Designing a nanobody against a DUF1934 protein

How can a binder cover oily side chains while accommodating the charged ones beside them? This site on the DUF1934 domain-containing protein from Dubosiella newyorkensis poses that problem, mixing exposed hydrophobic residues with several acidic groups. All structures and binding effects described here are computed, and none is measured.

Target sequence: MTHVIVLKNLKNDEIVFQGNGEMIIEENGNWKISFQDRSRTFHYAFEEPRYVMDHKTDMAVHLEFDENEEKNGWIETVYGRIDVQVKTRFLQVMKDAIEFAYTLSIHGEEETFHFRLEYTKRSDEVCKQ

Starting nanobody: QVQLQESGGGLVQAGGSLRLSCTASGRTSSLVLMGWFRQAPGKEREFVATVRWSGGSTDYADSVKGRFTISRDNAKNTVYLQMNSLKPEDTAVYYCAASKHDFERLRILYDYWGQGTQVTVSS

Folding the sequences together gives this model.
Amino acid sequence: MTHVIVLKNLKNDEIVFQGNGEMIIEENGNWKISFQDRSRTFHYAFEEPRYVMDHKTDMAVHLEFDENEEKNGWIETVYGRIDVQVKTRFLQVMKDAIEFAYTLSIHGEEETFHFRLEYTKRSDEVCKQ
Amino acid sequence: QVQLQESGGGLVQAGGSLRLSCTASGRTSSLVLMGWFRQAPGKEREFVATVRWSGGSTDYADSVKGRFTISRDNAKNTVYLQMNSLKPEDTAVYYCAASKHDFERLRILYDYWGQGTQVTVSS
Repeated sequence: MTHVIVLKNLKNDEIVFQGNGEMIIEENGNWKISFQDRSRTFHYAFEEPRYVMDHKTDMAVHLEFDENEEKNGWIETVYGRIDVQVKTRFLQVMKDAIEFAYTLSIHGEEETFHFRLEYTKRSDEVCKQ
Repeated sequence: QVQLQESGGGLVQAGGSLRLSCTASGRTSSLVLMGWFRQAPGKEREFVATVRWSGGSTDYADSVKGRFTISRDNAKNTVYLQMNSLKPEDTAVYYCAASKHDFERLRILYDYWGQGTQVTVSS
């Protein structure tokens, strides 16, 4: 099902992606969202109680989020795989959006992130316009 | 295939100021971030400051906030680090770094590095 997608970096108010994507909602309430542009592919999955992010550009980034425990992730570069630790600060599921904040740790270095992924069902009945 | 050239290091009294410069050359169109790390004797290289090439937002290590200012000149592919109110603990080799990726503080994800410039702050 086609959705309008906005991925926003809330630390600096930057729009990371804006366009169409596909959302699949499973019978158990889990969901998956996929969207892409010319050079980047994005996948998000909510699989209670986990939230999973996969970004593919010239690197592949895989992160898993869980508010209850620290998770492992990885970044695949042309020079090899870098394992990371993911500490989830919060996951906020809202109507048509998820806001998520986390800390990545590599070899004792840390960086924090804060994003909002918005997914609004696209109306195929756009004849009113 | 980006080269980084630093300048501006030296010896300065505590309380003094220095300005570092770093110019990028080569295939710079893909750069997302430029910034500075430093390494004191016996310590690991640590994040100091970074600036985004687009939009110009900045990030600073807590230890330098309010004293150091990073700025950029995109026309010259150059970043500057203005260091004020210097302390002996700021003594380190300062490395310019640049990245094609949006990871501001994680040194292993910076793609390009300068040779380093020594900053020595005497008491």

Residues are numbered sequentially along each chain, without an antibody numbering scheme. The nanobody meets the target mainly through its CDR3 loop, with some help from CDR2. Every substitution is in the binder, and each trial modifies the best design so far, called the parent.

The first trial is R107T, in CDR3. The arginine lies against target E109, forming a salt bridge and a backbone hydrogen bond with it. The predicted effect on binding is a gain, and T107 is carried forward. Threonine keeps the backbone bond and replaces the salt bridge with a hydrogen bond. A short side chain may simply cost less to hold in place than a long, flexible one.

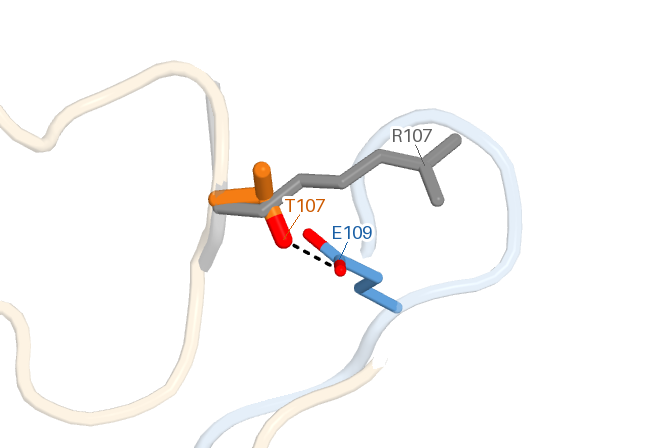
R107T beside target E109, with the old side chain in gray, the new one in orange and the target in blue. Here and below, any dashes link polar atoms that lie close in one sampled model; a bond that most other predictions lack is treated as absent in the text.

Next comes E104N, also in CDR3. The glutamate makes a backbone hydrogen bond to target E111, with the two negative charges close together. This variant is predicted to bind more weakly than the parent and is set aside. Asparagine keeps the bond and removes the repulsion, but binder H101 loses a hydrogen bond to target D58. The local contacts do not explain the result, so the cost may lie elsewhere in the loop.

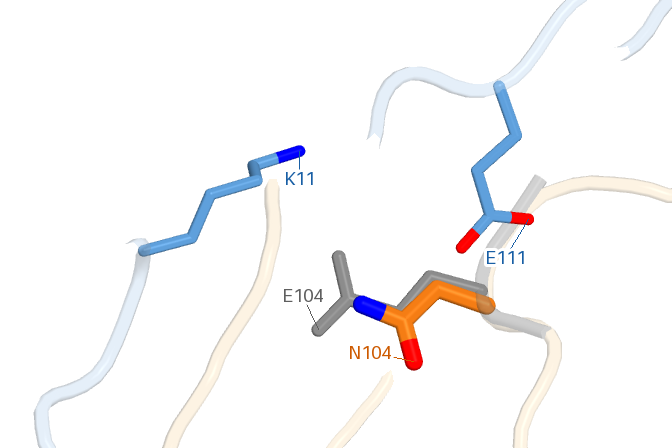
E104N with target K11 and E111.

F103H alters a CDR3 ring that rests on target M59, I75, L104 and F113. Carrying it, the binder is expected to attach far less firmly. Of those partners, histidine retains only F113. The binder also shifts, and its H101 loses the bond to target D58. A smaller, more polar ring probably covers this hydrophobic patch poorly.

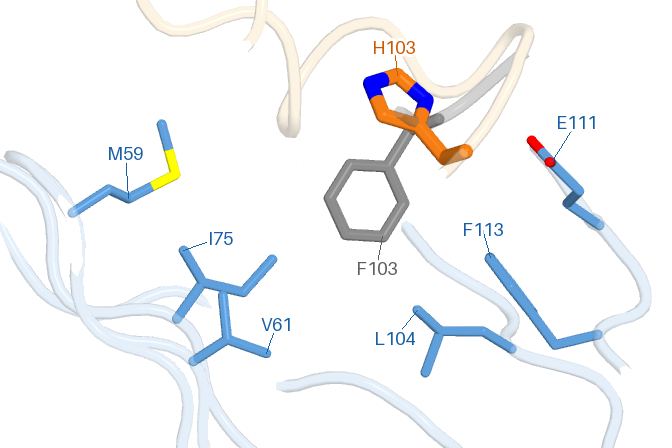
F103H among target M59, V61, I75, L104, E111 and F113.

The next trial combines S57D in CDR2 with L106I and L109S in CDR3. In the parent, S57 grazes target N12, L106 lies along target E109, E110 and E111, and L109 contacts target I75. Together the substitutions are predicted to make a far looser binder. D57 still only grazes target N12, while the new isoleucine moves to target I75 and I106, and the new serine meets target M59. Binder T107 loses its hydrogen bonds to target E109. This rearrangement of CDR3 may be the cost, but no single substitution can be blamed.

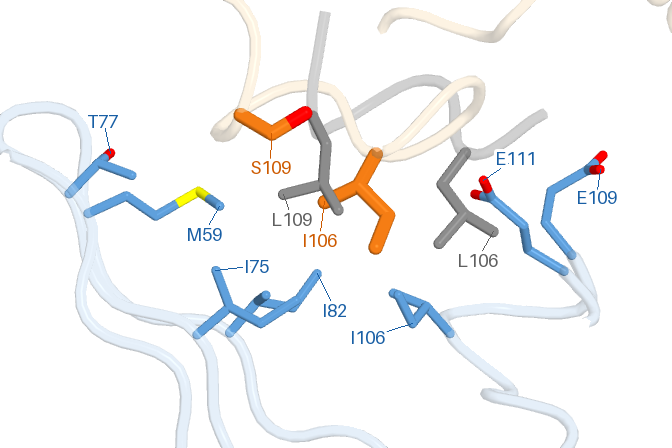
L106I and L109S with target M59, I75, T77, I82, I106, E109 and E111.

S57E, D102N and F103N are also tested together. Binder S57 brushes target N12, D102 in CDR3 lightly contacts target N9, E111 and F113, and F103 covers the hydrophobic patch. For predicted binding, the combination is severely detrimental. The complex cannot be modelled reliably, leaving no new contacts to read. Losing the phenylalanine is a plausible cause given F103H, although the other substitutions may contribute.

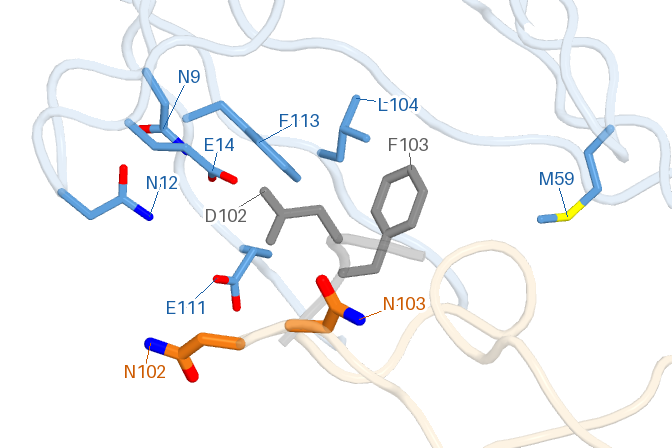
F103N and D102N with target N9, N12, E14, M59, L104, E111 and F113.

R52K changes the CDR2 arginine that forms a salt bridge with target E14. The binder is predicted to bind about as before, and the parent keeps R52. Lysine makes the same bridge, suggesting that either positive group serves in this setting.

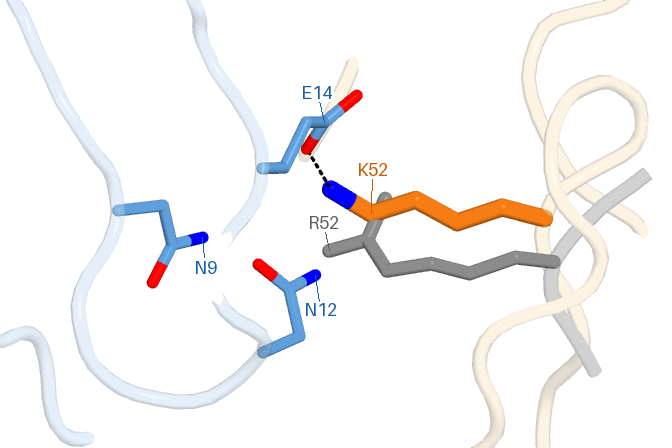
R52K near target N9, N12 and E14.

H101W replaces the CDR3 histidine that hydrogen-bonds to target D58 and leans against D58 and M59. The prediction is a large loss of binding. Tryptophan contacts target H55, T57 and M59 but lacks the bond to D58, and binder F103 comes away from target M59 and I75. The bulkier ring seems to sacrifice a polar contact while disturbing the packing nearby.

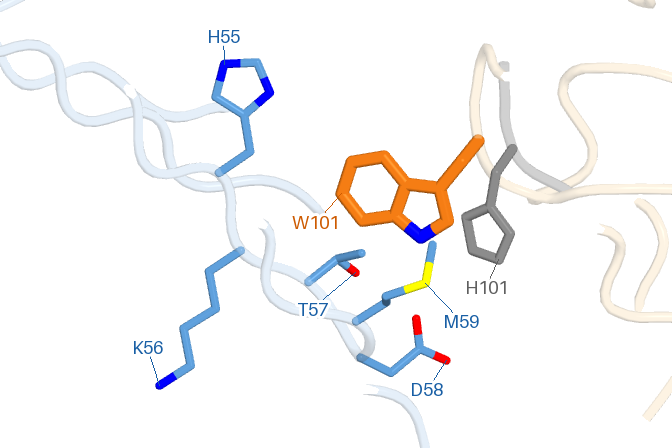
H101W with target H55, K56, T57, D58 and M59.

D102Q changes the aspartate that sits only loosely against target N9, E111 and F113. The variant comes out weaker than the parent in predicted binding. Glutamine just brushes target E14 and E111, and binder K100 loses a salt bridge to target D58. The aspartate may help shape CDR3, though its own sparse contacts offer little explanation.

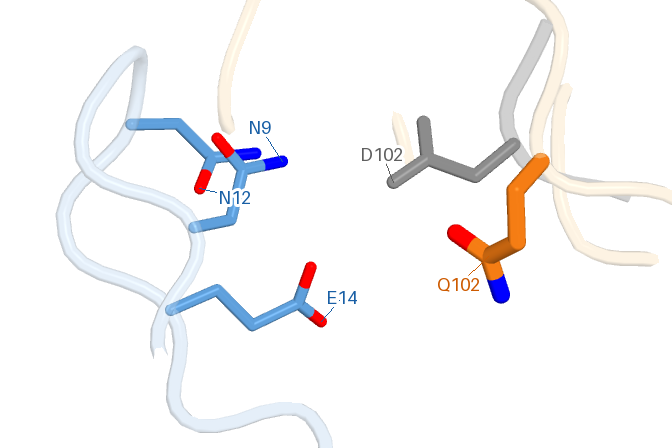
D102Q near target N9, N12 and E14.

L106F acts on the leucine lying along target E109, E110 and E111. With it, the binder is expected to attach more firmly, and this design becomes the parent. Phenylalanine keeps those partners and extends to target L104, S105 and I106, while binder F103 gains target V61. Binder I108 loses target I106, and binder L109 loosens from target I75. The broad ring, spanning neighboring strands, apparently more than repays those losses.

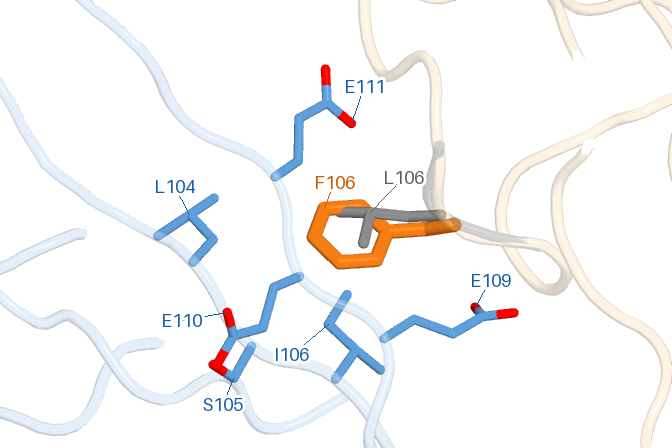
L106F with target L104, S105, I106, E109, E110 and E111.

The following trial joins L33Y in CDR1 with G55N and S57N in CDR2. Neither L33 nor G55 has a steady target contact, and S57 only skims target N12. The set is predicted to make a tighter binder, and all three are kept. Y33 grazes target N12, N55 hydrogen-bonds to the N12 backbone and to target E14, and N57 bonds to N12. Binder S54 also gains a hydrogen bond to target E14, and binder E104 a salt bridge to target K11. Amides both donate and accept hydrogen bonds, which suits this polar edge, but the credit belongs to the set as a whole.

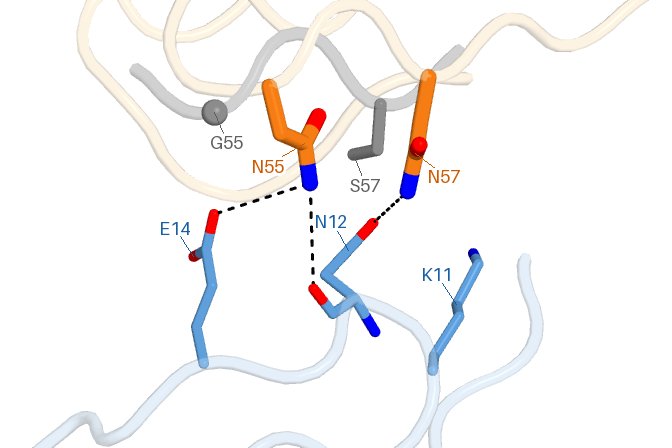
S57N and G55N with target K11, N12 and E14.

R52Y returns to the arginine, which now rests against target N12 and E14 while keeping its salt bridge to E14. For binding, the substitution is predicted to be detrimental. Tyrosine touches both residues and hydrogen-bonds to E14, but binder N55 loses its bond to target E14 and binder N57 its bond to target N12. A neutral ring probably supports this network less well than a flexible cation.

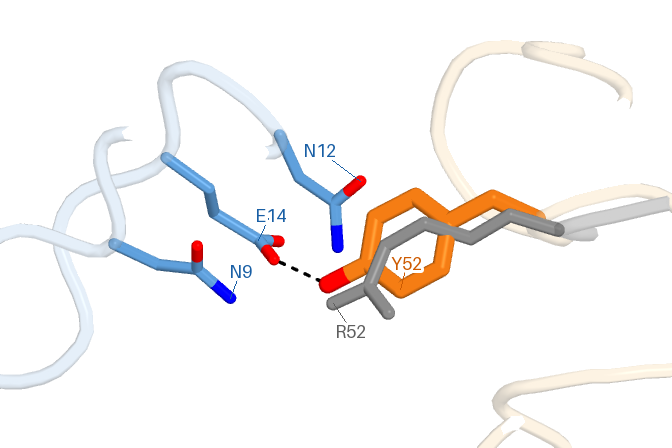
R52Y near target N9, N12 and E14.

R52N puts a short amide in place of the same arginine, the partner of target N12 and E14. The binder is now predicted to bind less readily. Asparagine makes no lasting target contact, and binder S54, N55 and N57 each lose hydrogen bonding to the target. Read alongside lysine and tyrosine, this suggests that the position needs positive charge with enough reach.

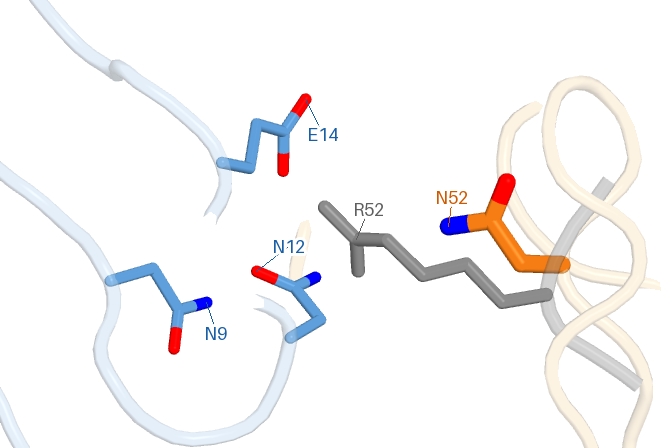
R52N near target N9, N12 and E14.

F106L restores leucine where the ring spans target L104 to I106 and E109 to E111. The computed effect on binding is a loss, so F106 stays. Leucine holds target I106, E109 and E111 but gives up L104, S105 and E110. The reversal supports the inference that the ring's wider coverage matters.

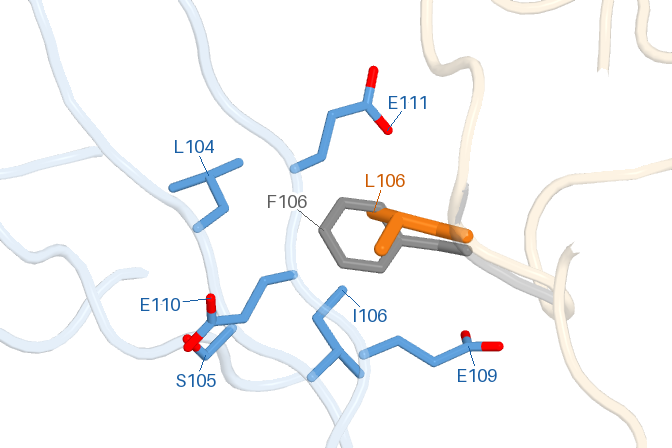
F106L with target L104, S105, I106, E109, E110 and E111.

K100H, F106Y and L109G change CDR3 together. In the parent, K100 lightly touches target D58, F106 spans the strands, and L109 skims target M59, I75, T77, I82 and I106. The variant is predicted to bind far more weakly. H100 and G109 have no steady target contacts. Y106 hydrogen-bonds to the backbone of target L104 and E111 but covers less of the strands, and binder T107 loses its bonds to target E109. The new polar contacts apparently fail to compensate, though the individual effects cannot be separated.

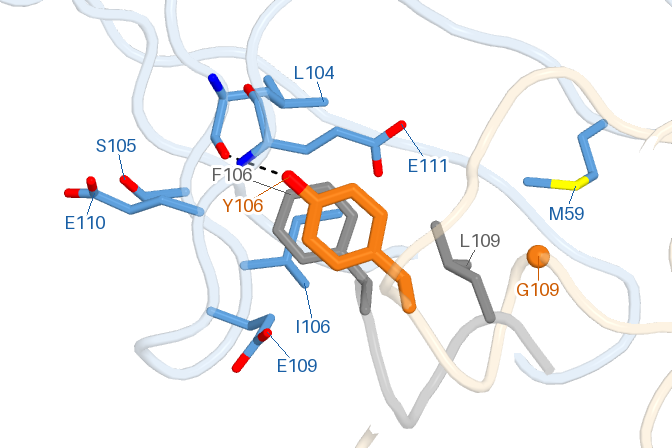
F106Y and L109G with target M59, L104, S105, I106, E109, E110 and E111.

H101Y replaces the histidine that bonds to target D58 and rests on target M59. Carrying it, the binder is expected to attach far less firmly, and the parent stands. No dependable binding geometry emerges. Together with H101W, this suggests that larger rings cannot reproduce the histidine's fit.

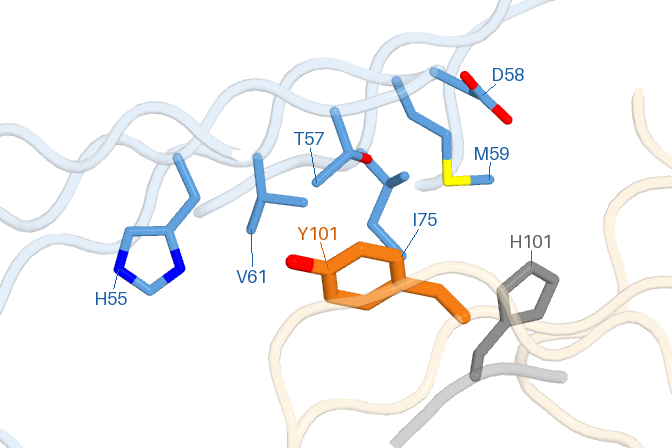
H101Y with target H55, T57, D58, M59, V61 and I75.

The best design overall carries L33Y, G55N, S57N, L106F and R107T. Its predicted binding is far better than that of the start, and its interface is modelled with confidence.

Final nanobody: QVQLQESGGGLVQAGGSLRLSCTASGRTSSLVYMGWFRQAPGKEREFVATVRWSNGNTDYADSVKGRFTISRDNAKNTVYLQMNSLKPEDTAVYYCAASKHDFERFTILYDYWGQGTQVTVSS

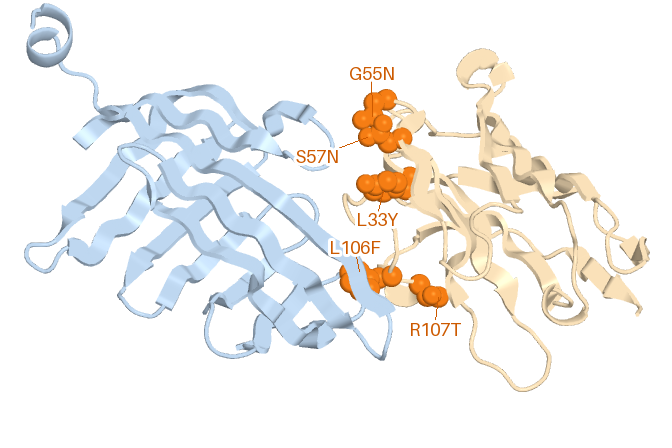
The final complex, with the target in pale blue, the binder in pale orange and the side chains that differ from the start as orange spheres.

For this target, the predictions favor phenylalanine at binder position 103, covering target M59, V61, I75 and F113, and at binder position 106, spanning the strands around target I106 and E110. Binder H101 suits target D58, and threonine is preferred to arginine at binder position 107, beside target E109. Backbone hydrogen bonds tie CDR3 to target E109 and E111, while binder I108 covers target I82. At target N12 and E14, the predictions favor a long cation at binder position 52 with small hydrogen-bonding neighbors at 54, 55 and 57, the asparagines having been tested only together with Y33. They argue against larger rings at binder position 101, polar replacements at 103, neutral residues at 52, and swapping binder D102 or E104 for amides merely because the target is acidic.